# Side-chain substitutions in a nanobody against an SH3 domain-containing protein

The target is an SH3 domain-containing protein from Actinomycetes.

Target sequence: MKALWKKSAAAITLGAALSAAAAAAPAQAAVPKLSSTIKLCSSFPHNGYGGAVSYSDRASKCAQVYTDTTLNVRTGPGSGYSYAGYTLRAGQVYEFDCWTYGESVDGDNIWLKVYTAGGSRWVTDRYVYTGPNVTSIIGRC

Starting nanobody, numbered sequentially: QVQLVESGGALVQPGGSLRLSCAASGFTVSSVIMRWYRQAPGKEREWVAGMTPGEGETSYEDSVKGRFTISRDDARNTVYLQMNSLKPEDTAVYYCNVRLDGEYWGQGTQVTVSS

Predicted starting complex, target first:
Amino acid sequence: MKALWKKSAAAITLGAALSAAAAAAPAQAAVPKLSSTIKLCSSFPHNGYGGAVSYSDRASKCAQVYTDTTLNVRTGPGSGYSYAGYTLRAGQVYEFDCWTYGESVDGDNIWLKVYTAGGSRWVTDRYVYTGPNVTSIIGRC
Amino acid sequence: QVQLVESGGALVQPGGSLRLSCAASGFTVSSVIMRWYRQAPGKEREWVAGMTPGEGETSYEDSVKGRFTISRDDARNTVYLQMNSLKPEDTAVYYCNVRLDGEYWGQGTQVTVSS
């Protein structure tokens, strides 16, 4: 069971500051945090922050990737497994099927099987807002 | 009622091309993740390609990248798999897949790559 405080990228940012050197488009607004826990996919906004949102999936559980982190997708539950060739987007909501034990990342050895267009693949729980009860909310693989 | 019907499988020579179709009913293909899988004799079913809703970002299994292309026709509610430069190891039954209130699969279409 992981503690929620381990997942707080917390006080990290109030927003990105504009770079005077670039004069580029304004600093990207902070991606909103939608939830601290994994929960029914239907309880998240249906506005494109998730991966797939099935139109009749009452049992599926979803969680948000940390708002300041891109998350590498792996072919197994550890960084020793191959990179799957894509990432989960910061602040996006994804459906997670099940959990398993794998490589520890900052004291969190939970790995999540994620539902994406890229097939069933794995990410560390460390950078997903799943909360302290993920292993009781979704099943073990 | 959700239904997926694959078609277009055939016997082709190595280096040939095929286009598979997955006609869907009971849901809108542009609103969900759509995937192609294949199952070779004696092997587990394996993911081949997938497509996100909306803008339709695509993903491919490494062995098919650059040879296979997933696409969709929203007006026909149909997903396609264009397969080029076919190899004997591409021989399999090909399935389309969607997850809604459960997993749904078509009946599959046989692709055989043989001289």

All structures and binding outcomes here are computed, not measured.

## Ile33→Trp, Glu57→Tyr and Arg99→Trp

The binder's Ile33, in CDR1, rests against target Ala52, Tyr115, Thr116 and Ala117. Glu57, in CDR2, forms a salt bridge with target Arg89, while Arg99, in CDR3, pairs with target Glu95 and Asp97 and lies against Tyr115.

With all three made aromatic, computed binding falls sharply, and no reliable complex emerges. Lost charge pairing and added bulk are both plausible causes. The starting nanobody remains the working design.

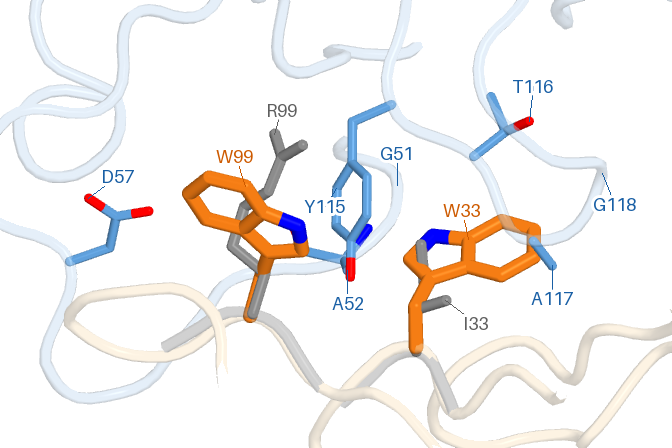
Arg99→Trp and Ile33→Trp overlaid on the earlier pose near target Asp57 and Tyr115 to Gly118, with old side chains gray, new ones orange and target residues blue. In every panel, a dashed line is a polar contact in that particular model; the description keeps to bonds found in a majority of the models.

## Ile33→Tyr and Ser59→Pro

Ile33 again gives way to a ring, while CDR2's Ser59, which grazes target Ala117 and Gly118, becomes proline.

This design is a far poorer predicted binder, with an uncertain pose, and is dropped. Tyrosine may crowd the site, or proline may distort the backbone.

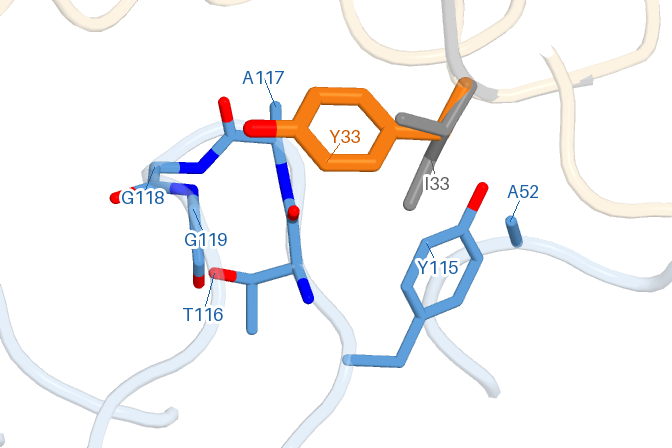
Ile33→Tyr overlaid on the earlier pose, beside target Ala52 and Tyr115 to Gly119.

## Ile33→Ala

Here the binder side chain lying against target Ala52 and Tyr115 to Ala117 shrinks to a methyl group.

Computed binding drops steeply and the model finds no dependable placement, so isoleucine stays. This single substitution suggests that position 33 needs enough hydrocarbon to fill the space against the target.

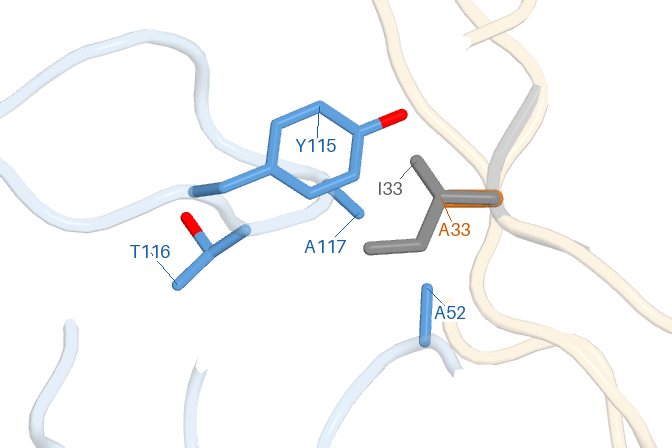
Ile33→Ala overlaid on the earlier pose, with target Ala52 and Tyr115 to Ala117.

## Phe27→Asn and Gly50→Asp

Binder Phe27, in CDR1, has no consistent contact with the target. Gly50, in CDR2, just brushes target Ala117.

The pair comes out far behind in the prediction, without a trustworthy pose, and is discarded. Aspartate may force a charge into a tight space, although losing Phe27 could also unsettle CDR1.

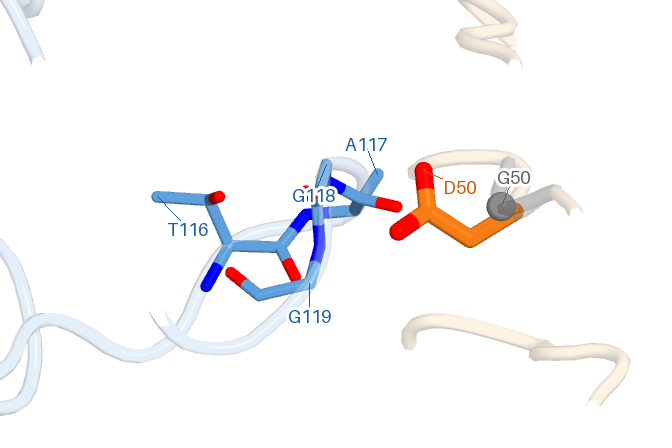
Gly50→Asp overlaid on the earlier pose, next to target Thr116 to Gly119.

## Phe27→Asp, Val32→Ile and Glu57→Gly

Binder Val32 leans on target Tyr55, Glu57 pairs with target Arg89, and Phe27 makes no lasting contact.

Computed binding goes down heavily, leaving the working design unchanged. The complex is too uncertain to show whether the lost salt bridge or an altered CDR1 is responsible.

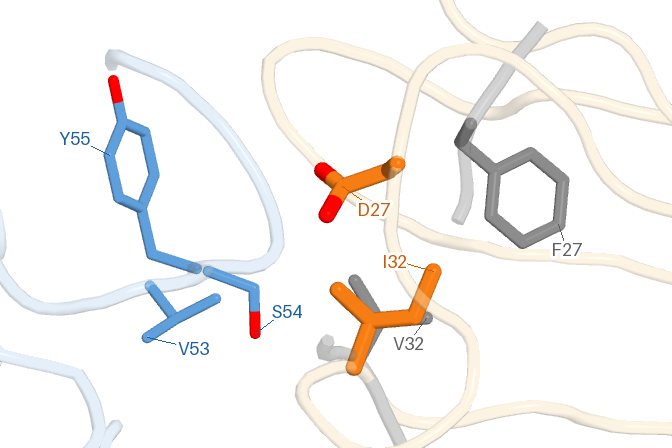
Val32→Ile and Phe27→Asp, with target Val53, Ser54 and Tyr55.

## Phe27→Val, Gly50→Tyr and Met51→Asn

The binder's Gly50 and Met51 both skim target Ala117, whereas Phe27 has no steady partner there.

The result is a much poorer predicted binder with no settled pose, and it is set aside. A ring in place of glycine could obstruct the target loop, but the other substitutions may contribute.

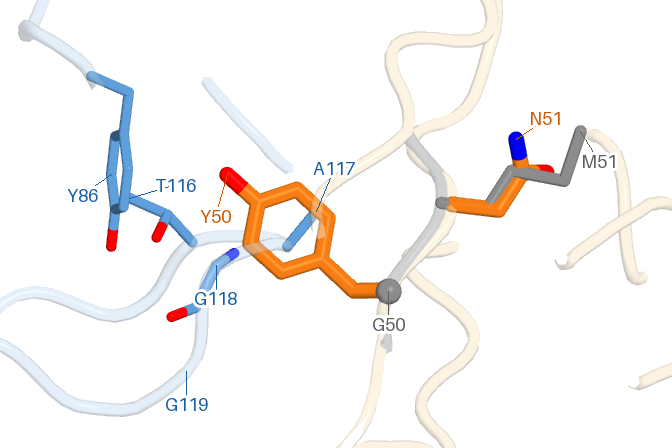
Gly50→Tyr and Met51→Asn overlaid on the earlier pose, near target Tyr86 and Thr116 to Gly119.

## Leu100→Tyr and Asp101→Arg

In CDR3, Leu100 sits against target Tyr55, and Asp101 lightly touches target Ser56 and Asp57.

Computed binding goes up, and this becomes the working design. Tyr100 only grazes target Ser56, while Arg101 rests against it. Elsewhere, binder Arg35 gains a hydrogen bond to the target's Gly118 backbone, and Ser59 settles against Ala117 as Ile33 leaves it. Removing a negative charge near target Asp57 may help, though neither substitution is tested alone.

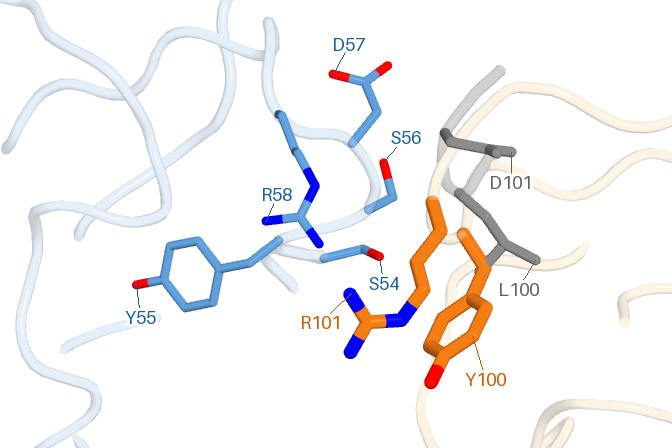
Asp101→Arg and Leu100→Tyr beside target Ser54 to Arg58.

## Ile33→Ala and Arg101→Asp

Binder Ile33 now contacts target Ala52, Tyr115 and Thr116, and Arg101 lies on target Ser56.

The design falls far behind in the prediction, its pose unresolved, and neither substitution is kept. Alanine is the likelier cause: it had this effect alone, whereas the starting nanobody docks with Asp101.

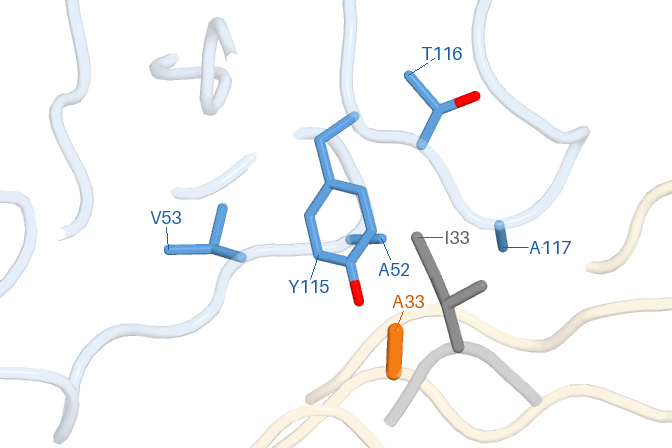
Ile33→Ala with target Ala52, Val53 and Tyr115 to Ala117.

## Arg35→Lys, Glu57→Pro and Tyr100→His

Binder Arg35 lies against target Tyr115 and hydrogen-bonds to the backbone of Thr116 and Gly118. Glu57 by now only brushes target Ala117, and Tyr100 grazes target Ser56.

This is a better predicted binder, and all three substitutions enter the working design. Lys35 keeps both hydrogen bonds and packs against target Ala117, which Ile33 also regains, while Arg99 loses some packing on target Glu95. Pro57 has no steady contact, and His100 still just reaches Ser56. Lysine's compact amine may suit the loop's carbonyls, or proline may stiffen CDR2; the credit cannot be divided.

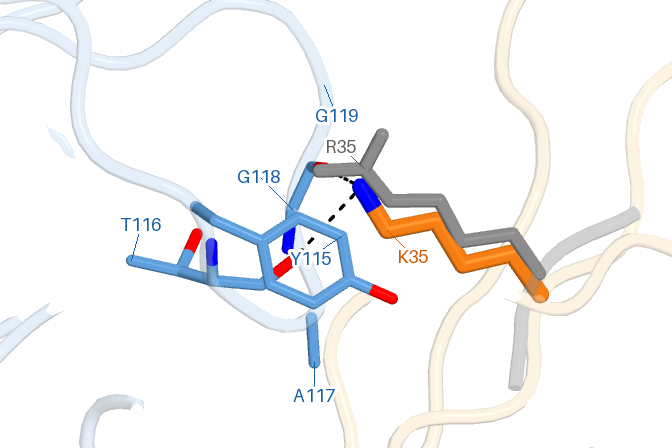
Arg35→Lys against target Tyr115 to Gly119.

## Ser59→Val

Binder Ser59 rests on target Ala117, and valine replaces it with a branched, nonpolar side chain.

Computed binding is essentially unchanged, so serine stays. Val59 touches target Tyr86 as well as Ala117, but extra nonpolar contact alone seems to offer little here.

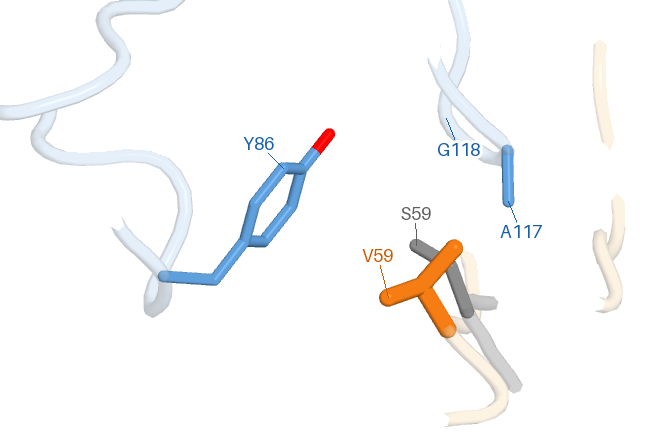
Ser59→Val with target Tyr86, Ala117 and Gly118.

## Gly50→Val

Binder Gly50, in slight contact with target Ala117, acquires a side chain.

Computed binding plunges, no credible pose remains, and glycine is retained. As with aspartate and tyrosine earlier, the likely problem is lack of room beside the target loop, and this time no other substitution clouds the result.

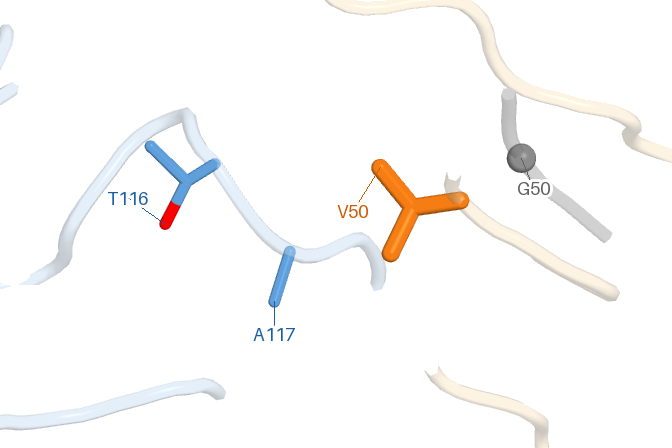
Gly50→Val next to target Thr116 and Ala117.

## Ser59→Asp

The binder serine lying on target Ala117 is exchanged for a short acidic residue.

The design comes out ahead in the prediction and becomes the working design. Asp59 forms a salt bridge with target Arg121, hydrogen-bonds to Tyr86, and nestles against Tyr86, Ala117 and Gly118. Nearby, binder Lys35 gains contact with target Tyr115, Trp47 with Arg121, and Thr52 with Ala117, which Ile33 releases. Since valine also reached Tyr86 without benefit, the charge pairing and hydrogen bond probably explain the gain.

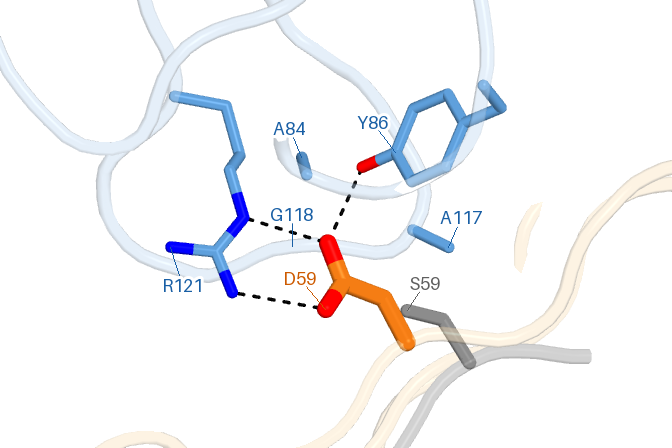
Ser59→Asp among target Tyr86, Ala117, Gly118 and Arg121.

## Ile33→Val and Gly50→Asp

Binder Ile33 now sits against target Tyr49, Tyr115 and Thr116. Gly50 makes a backbone-to-backbone hydrogen bond with target Ala117.

The prediction puts this design far behind, with no convincing complex, and it is not adopted. A side chain at position 50 would probably disrupt that close backbone approach, though the smaller valine may add to the loss.

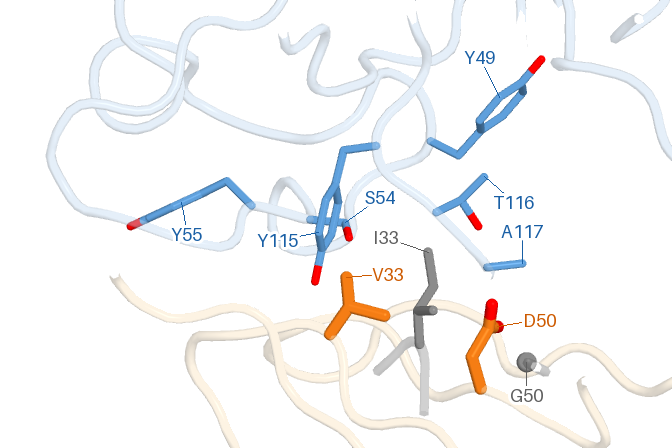
Ile33→Val and Gly50→Asp near target Tyr49 and Tyr115 to Ala117.

## Ile33→Val, Pro53→Glu and Arg99→Lys

The binder's Ile33 and Pro53 both lean on target Tyr49, with Ile33 also on Tyr115 and Thr116. Arg99 bridges target Glu95 and Asp97 and lies against Tyr115.

Computed binding goes down, and the working design stands. Val33 keeps Tyr115 and Thr116, but neither it nor Glu53, which grazes target Ser54, reaches Tyr49. Lys99 touches target Ser56 and Tyr115 without forming the salt bridges, and Lys35 loses Tyr115. Both the missing packing and the missing charge pairs could matter. That a pose survives with Val33 points to Asp50 as the main problem in the previous design.

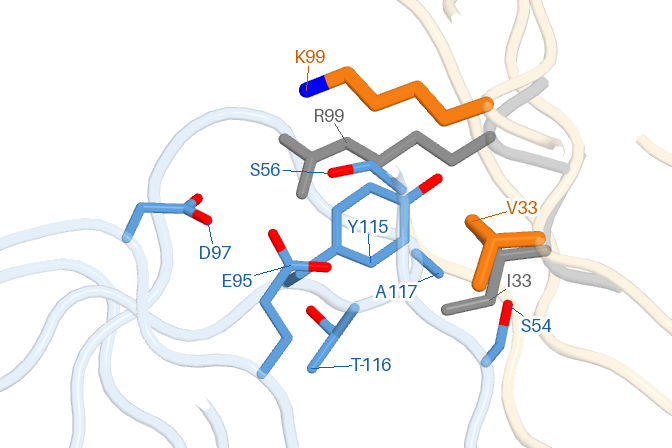
Ile33→Val and Arg99→Lys with target Glu95, Asp97 and Tyr115 to Ala117.

## Arg101→Tyr and Gly102→Ser

Binder Arg101 now only skims target Ser54 to Asp57, and Gly102 brushes Ser56.

The design comes out about level in the prediction and is not carried forward. Tyr101 rests on target Ser54, the backbones of Tyr101 and Ser102 hydrogen-bond to those of target Tyr55 and Ser56, and Arg99 gains a hydrogen bond to Ser56. The contacts do not explain why these additions bring no gain.

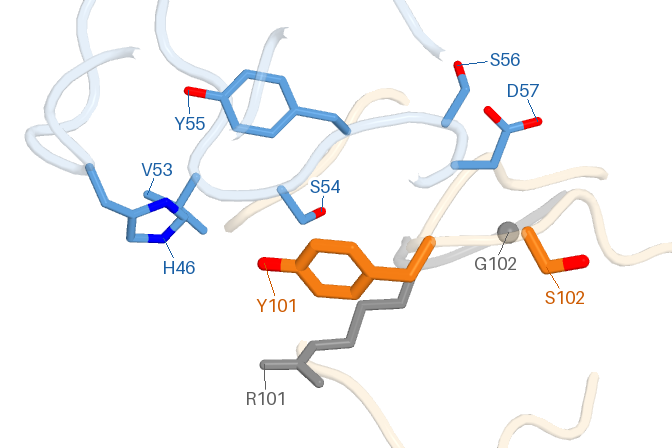
Arg101→Tyr and Gly102→Ser alongside target Val53 to Asp57.

## What the target asks of a binder

The best design carries Arg35→Lys, Glu57→Pro, Ser59→Asp, Leu100→His and Asp101→Arg. It is a far better predicted binder than the starting nanobody, and its interface is modelled with confidence.

Its sequence: QVQLVESGGALVQPGGSLRLSCAASGFTVSSVIMKWYRQAPGKEREWVAGMTPGEGPTDYEDSVKGRFTISRDDARNTVYLQMNSLKPEDTAVYYCNVRHRGEYWGQGTQVTVSS

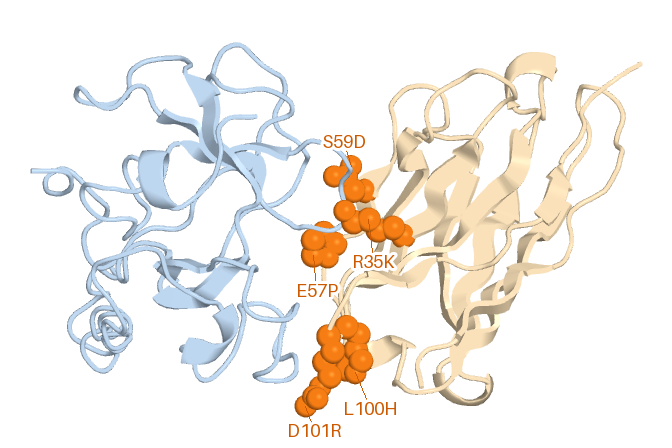
The whole final complex, with the target pale blue, the binder pale orange and side chains that differ from the start as orange spheres.

The predictions favor a close fit around the target's Tyr115 to Gly119 loop. Binder Lys35, framework Trp47 and Gly50 all hydrogen-bond to its backbone, and position 50 appears to need glycine. Position 33 favors a medium-sized aliphatic side chain, with isoleucine covering target Tyr49, Tyr115 and Thr116. Binder Thr52 and Pro53 add packing on target Tyr49, and Pro57 on Tyr86.

Complementary charges complete the modelled interface: aspartate at binder position 59 for target Arg121 and Tyr86, and arginine at 99 for target Glu95 and Asp97. Positions 100 to 102 appear more permissive.

The predictions argue against any side chain at 50 and against alanine at 33. Rings at 33 and replacements of Phe27 or Arg99 also fare poorly, though they appear only alongside other substitutions.